The target was a UspA domain protein.

Target sequence: MGRIVVGVDGSDQSIKALRWAVRQAELTGDTVEAVNSWEYPATSWASMMPGLPEDFDPQAVATVALNEALEEALGAEGAARVEKVVVIGNAALTLVERSKGAELLVVGARGYSGFKATLLGSVSLHVTQHATCPVTVVHE

Starting nanobody, numbered sequentially along the chain: QLQLVESGGGLVQAGGSLRLSCTASGSRLTMGWFRQGPGKEREFVAVISPKGGFTYYVDSVKGRFTISRDNAKNTLYLQMNSLKSEDTAVYYCAAFDVGWTFYIYWGKGTRVTVSS

All structures and outcomes described here were computed, and none was measured experimentally.

The first variant carried R28T, at a binder arginine with no stable target contact. In terms of binding, it was predicted to be on par with the starting design, which remained the incumbent. Threonine likewise found no lasting partner.

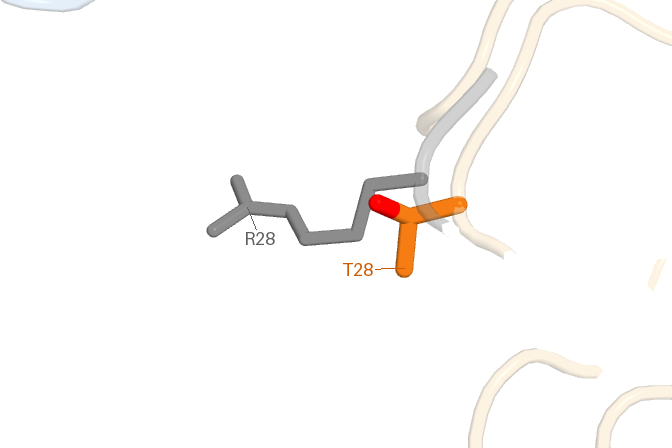
R28T, with the old side chain gray and the new orange; target residues, blue elsewhere, are too distant to appear. In every panel, a dashed line is a polar contact in that particular model; the text counts only contacts that most of the models share.

F54K replaced a phenylalanine lying against target Asn67, Glu68 and Glu71. It appeared to impair predicted binding. Lysine only grazed target Val64 and Glu68, suggesting that ring packing suited this helix better than a flexible positive charge, despite the glutamates.

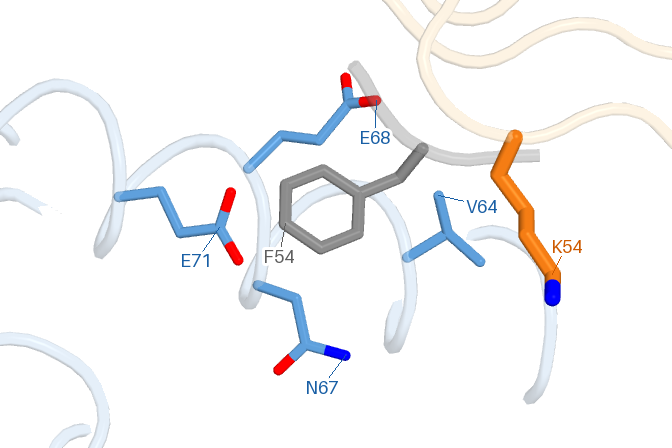
F54K beside target Val64, Asn67, Glu68 and Glu71.

F102Y added a hydroxyl to a ring nestled among target Trp38, Tyr40, Pro58 and Val61. Computed binding strength was lower than for the incumbent. Tyrosine kept these contacts and a backbone pairing with target Glu39, and added a hydrogen bond to the Pro58 backbone, which perhaps failed to repay the cost of desolvating the hydroxyl.

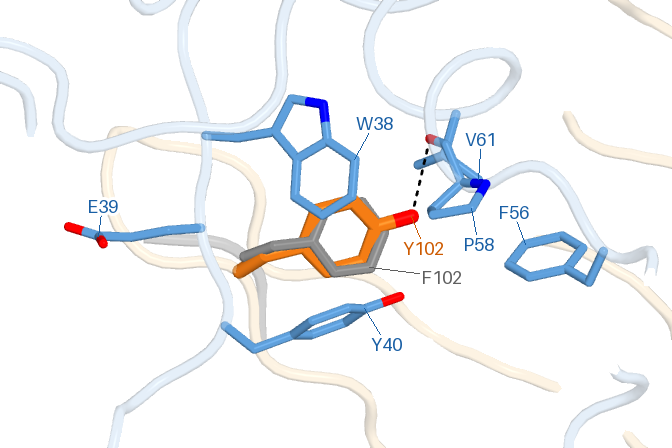
F102Y among target Trp38, Tyr40, Pro58 and Val61.

T30L, G52A and T101F were introduced together. The old residues respectively touched target Val61, hydrogen-bonded through the backbone to Glu68, and contacted Pro41. Predicted affinity improved, and this variant became the incumbent. Binder Leu30 rested on target Val64 and Ala65, and Phe101 covered target Glu39 and Pro41, although Ala52 lost the hydrogen bond. The backbone of binder Gly99 also bonded to target Asn36. Larger hydrophobic side chains plausibly helped, but their contributions were not separated here.

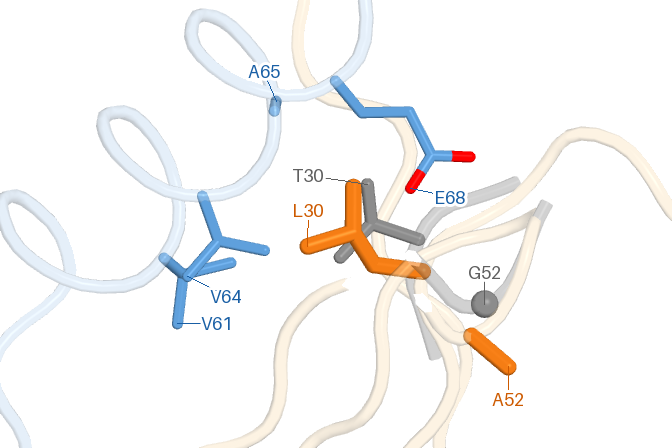
T30L and G52A beside target Val61, Val64, Ala65 and Glu68.

The next variant combined R28Y, F96L and W100L. Binder Arg28 had no steady partner, Phe96 touched target Phe56 and Val61, and Trp100 occupied a pocket of target Gly7, Val8, Asp9, Ala91, Leu95 and Val123. The combination was predicted to make the binder far inferior to the incumbent. The pose shifted: Tyr28 met target Tyr112, Leu96 moved to target Met49, and Leu100 merely brushed target Ser122, losing its backbone pairing with Glu39. The leucines probably could not replace the aromatic anchors.

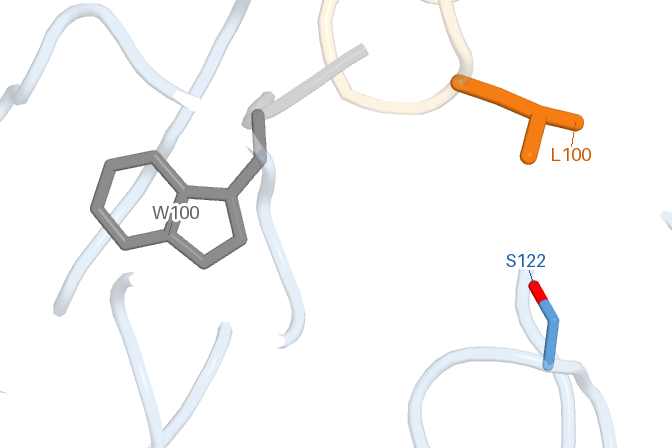
W100L near target Ser122, with the old binder superimposed on the new pose.

L30V, G99K and F102V altered the leucine on target Val64 and Ala65, the glycine bonded to Asn36, and the ring beside Trp38. They appeared to impair modelled binding. Binder Val30 touched target Val61 and Val64, Lys99 exchanged the hydrogen bond for contact with target Tyr112, and Val102 packed only against target Trp38. Binder Trp100 also lost some pocket contacts, suggesting a less well seated loop.

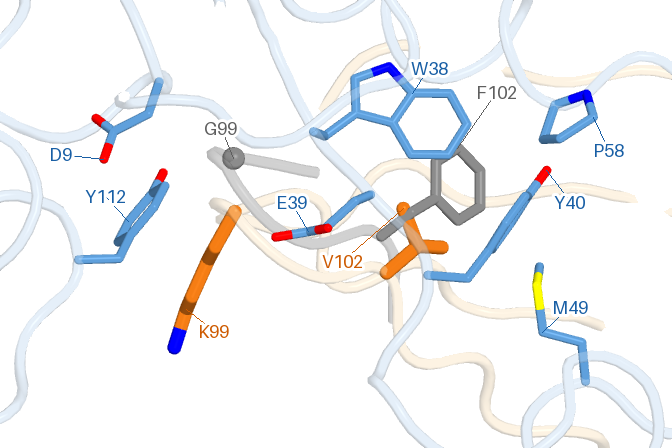
F102V and G99K with target Trp38, Tyr40, Pro58 and Tyr112.

A52T, G53T and G99E enlarged two residues skirting target Glu68 and the glycine bonded to Asn36. Predicted binding strength fell far below the incumbent's. The threonines made only glancing contact, while Glu99 engaged target Tyr112 instead of Asn36. Both charges at binder position 99 had now accompanied loss of this bond, hinting that glycine fitted best, although neither was tested alone.

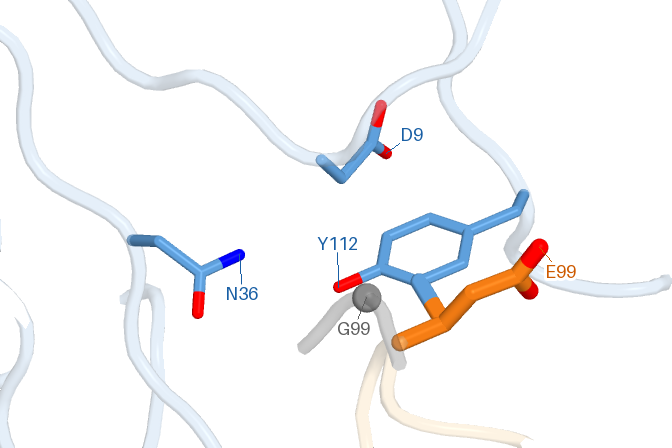
G99E with target Asp9, Asn36 and Tyr112.

D97S removed a charge that scarcely reached target Tyr112. Computed affinity held steady, and the incumbent was retained. Serine made no persistent contact, so the aspartate had probably contributed little.

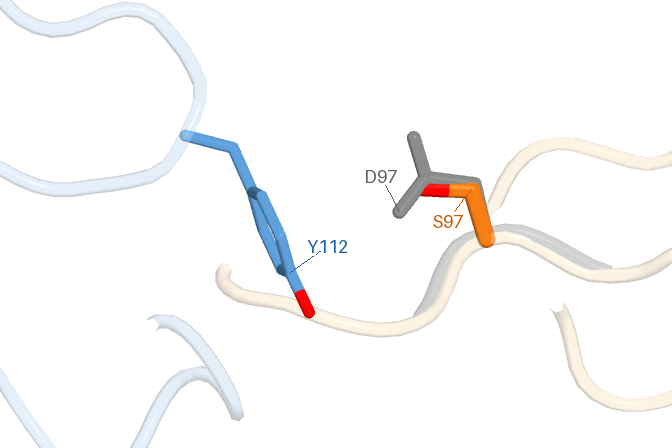
D97S near target Tyr112.

Y103R replaced a tyrosine resting on target Pro41. In predicted binding, it made the nanobody far inferior to the incumbent. Arginine hardly reached the proline. Aromatic rings stack favorably on proline, and losing this arrangement was the likely cost.

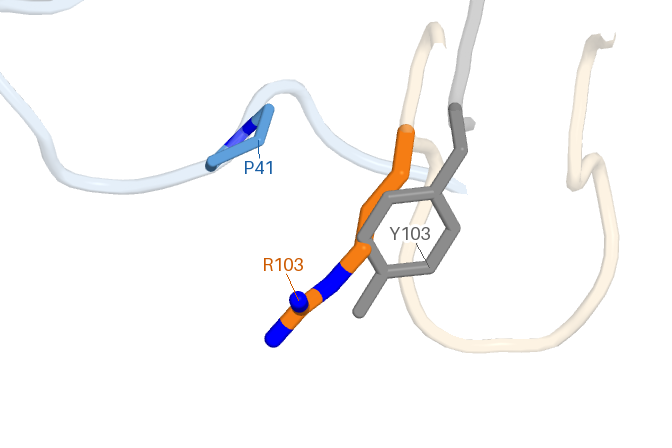
Y103R beside target Pro41.

L30A shortened the side chain covering target Val64 and Ala65. It appeared to impair computed binding. Alanine only skimmed target Val61, supporting the inference that leucine's reach to this helix mattered.

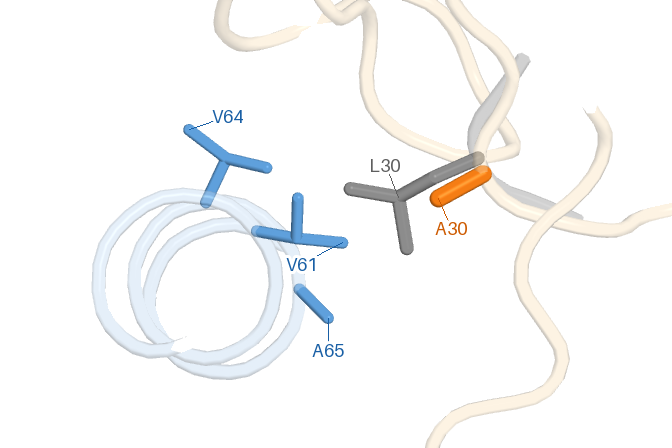
L30A with target Val61, Val64 and Ala65.

F96I exchanged the ring touching target Phe56 and Val61 for a branched chain. Modelled binding seemed weaker than the incumbent's. Isoleucine retained only Val61, presumably being too short to bridge both residues.

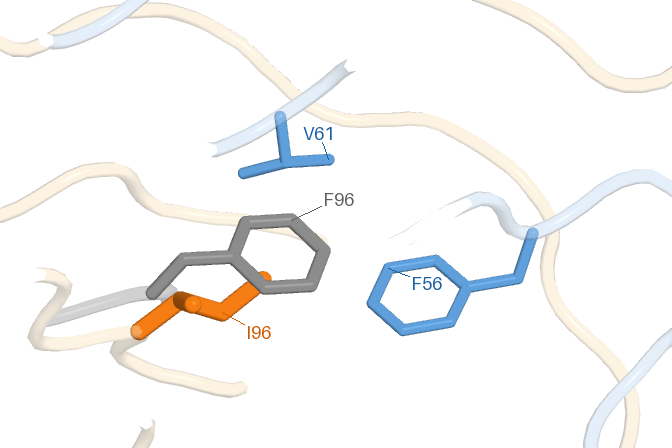
F96I beside target Phe56 and Val61.

L30A was then combined with V98I and W100F, at residues contacting target Val64 and Ala65, Ala62, and the pocket around Val123, respectively. Predicted affinity declined. Binder Ile98 added target Val61, but Ala30 made little contact, and Phe100 kept only target Val123, without the Glu39 backbone pairing. These losses probably outweighed any gain.

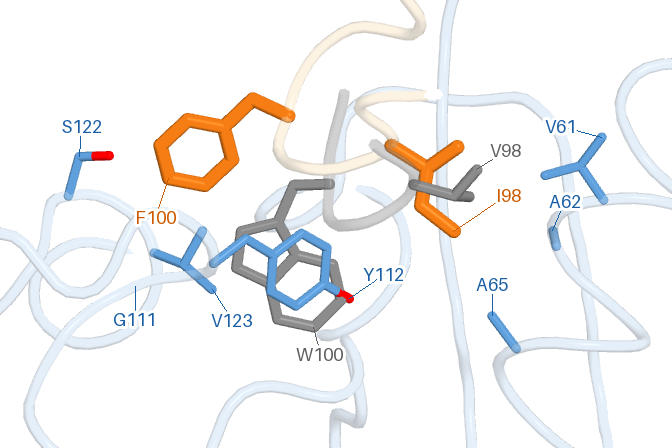
W100F and V98I with target Val61, Ala62 and Val123.

D97R reversed the charge of the aspartate at the edge of target Tyr112. It was predicted to make the binder superior to the incumbent and was carried forward. Arginine also only grazed Tyr112, so the contacts did not explain the gain.

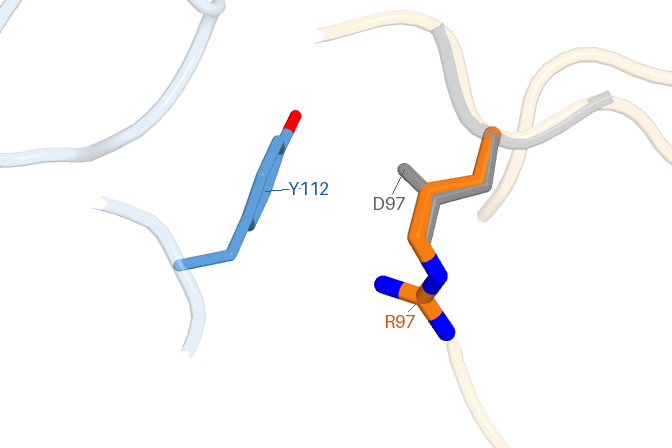
D97R near target Tyr112.

P50K replaced a proline lying against target Glu68. It appeared to improve predicted binding, giving a new incumbent. Binder Lys50 hydrogen-bonded to Glu68 through its backbone, while Lys51 ceased packing there. No salt bridge appeared, so the benefit may have come from the backbone NH that proline lacks.

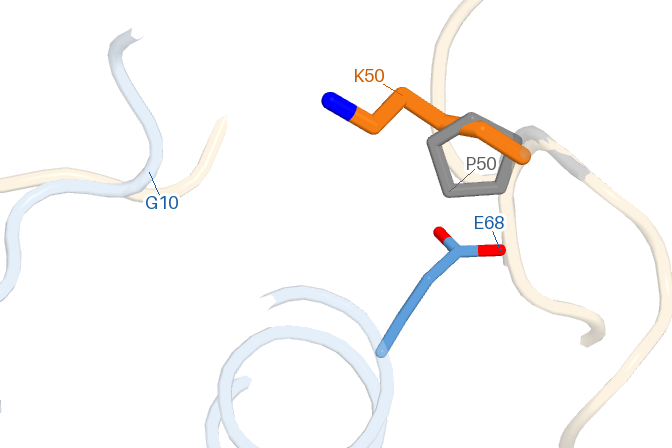
P50K with target Gly10 and Glu68.

F96L, now alone, altered a ring that in this incumbent rested on target Val61. Computed binding strength was lower than for the incumbent. Leucine scarcely reached Val61 and, like isoleucine, seemed a poor match for the space phenylalanine filled.

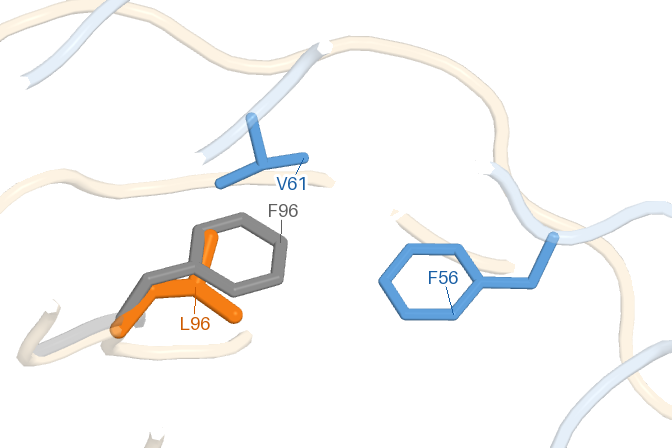
F96L beside target Phe56 and Val61.

L30T, K50P and F101T restored starting residues at positions contacting target Val64 and Ala65, Glu68, and Glu39 and Pro41, respectively. Predicted affinity declined sharply. Binder Thr30 touched the helix only lightly, Pro50 lost the hydrogen bond, and Thr101 kept only target Pro41. The loss probably reflected the undoing of several earlier gains at once.

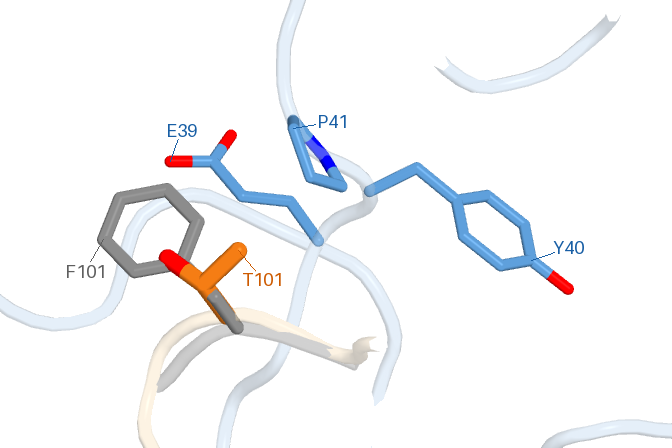
F101T with target Glu39, Tyr40 and Pro41.

S49G, W100F and F101E changed a serine hydrogen-bonded to target Glu68, the pocket tryptophan, and the ring over target Glu39 and Pro41. They were predicted to leave binding far inferior to the incumbent's. Binder Gly49 lost the bond, Phe100 no longer reached target Gly7, Val8 or Leu95, and Glu101 retained only target Pro41. An underfilled pocket and an acid near Glu39 may both have contributed.

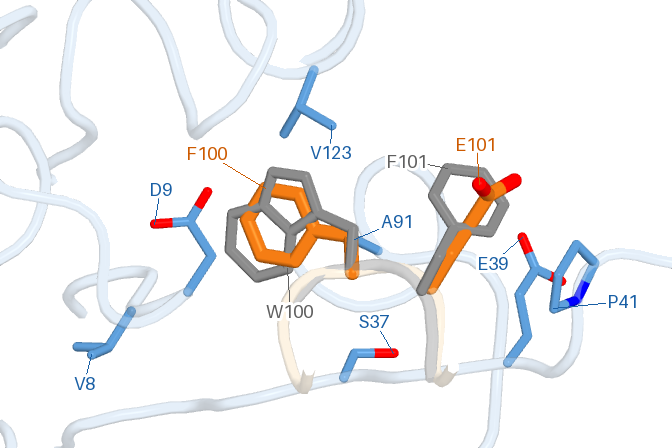
W100F and F101E with target Asp9, Glu39, Pro41, Ala91 and Val123.

K51D, Y103R and I104L replaced a lysine whose backbone bonded to target Glu68, the tyrosine on Pro41, and an isoleucine against Met48 and Leu52. They appeared to impair modelled binding severely. The pose moved, with binder Asp51 close to the like-charged target Glu68, Arg103 lacking a stable partner, and Leu104 on target Met48 and Met49. Repulsion may have compounded the damage seen with Y103R alone.

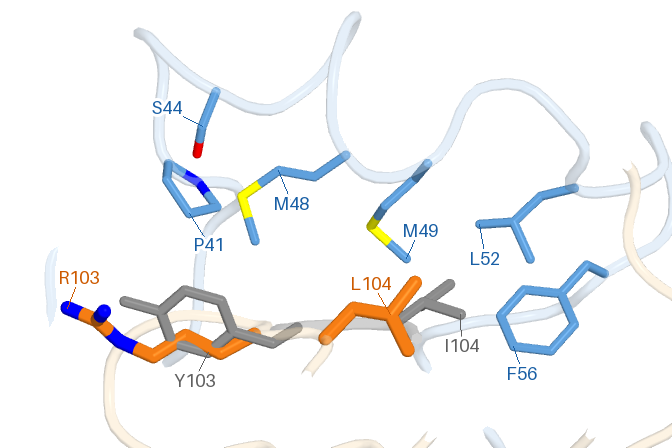
I104L and Y103R with target Pro41, Met48, Met49 and Leu52.

The best design overall carried T30L, P50K, G52A, D97R and T101F. It was predicted to bind far better than the starting nanobody, with a confidently modelled interface.

Final sequence: QLQLVESGGGLVQAGGSLRLSCTASGSRLLMGWFRQGPGKEREFVAVISKKAGFTYYVDSVKGRFTISRDNAKNTLYLQMNSLKSEDTAVYYCAAFRVGWFFYIYWGKGTRVTVSS

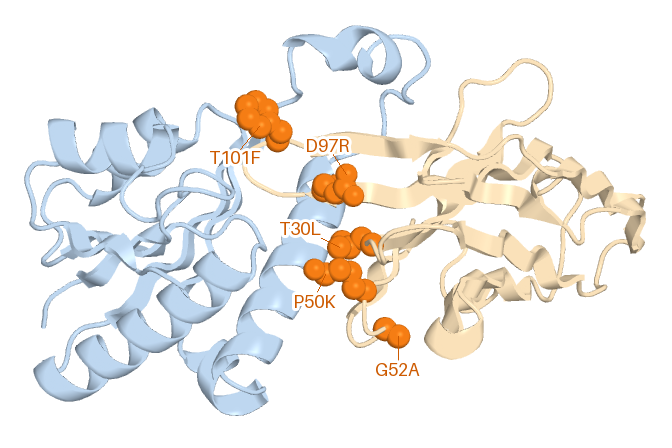
The final complex, with the target pale blue, the binder pale orange and side chains differing from the start as orange spheres.

Taken together, the predictions favored a run of aromatic binder residues: Trp100 filling the pocket around target Val8, Ala91 and Val123, Phe101 and Tyr103 against target Pro41, and Phe102 among target Trp38, Tyr40 and Pro58. The backbones of Trp100 and Phe102 tied this loop to target Glu39. Along the target helix from Val61 to Glu71, the models preferred large hydrophobic side chains, namely binder Leu30, Phe54 and Phe96, with target Glu68 accepting hydrogen bonds from binder Ser49 and the backbones of Lys50 and Lys51. Arginine was favored at binder position 97, for reasons that remained unclear.

In the binder, the predictions disfavored shortening Leu30, restoring Pro50, adding a hydroxyl to Phe102, and exchanging interface rings for aliphatic or charged side chains. On the weaker evidence of combined substitutions, they also argued against shrinking Trp100, replacing Gly99 with a charged residue, and placing acids beside target Glu39 or Glu68.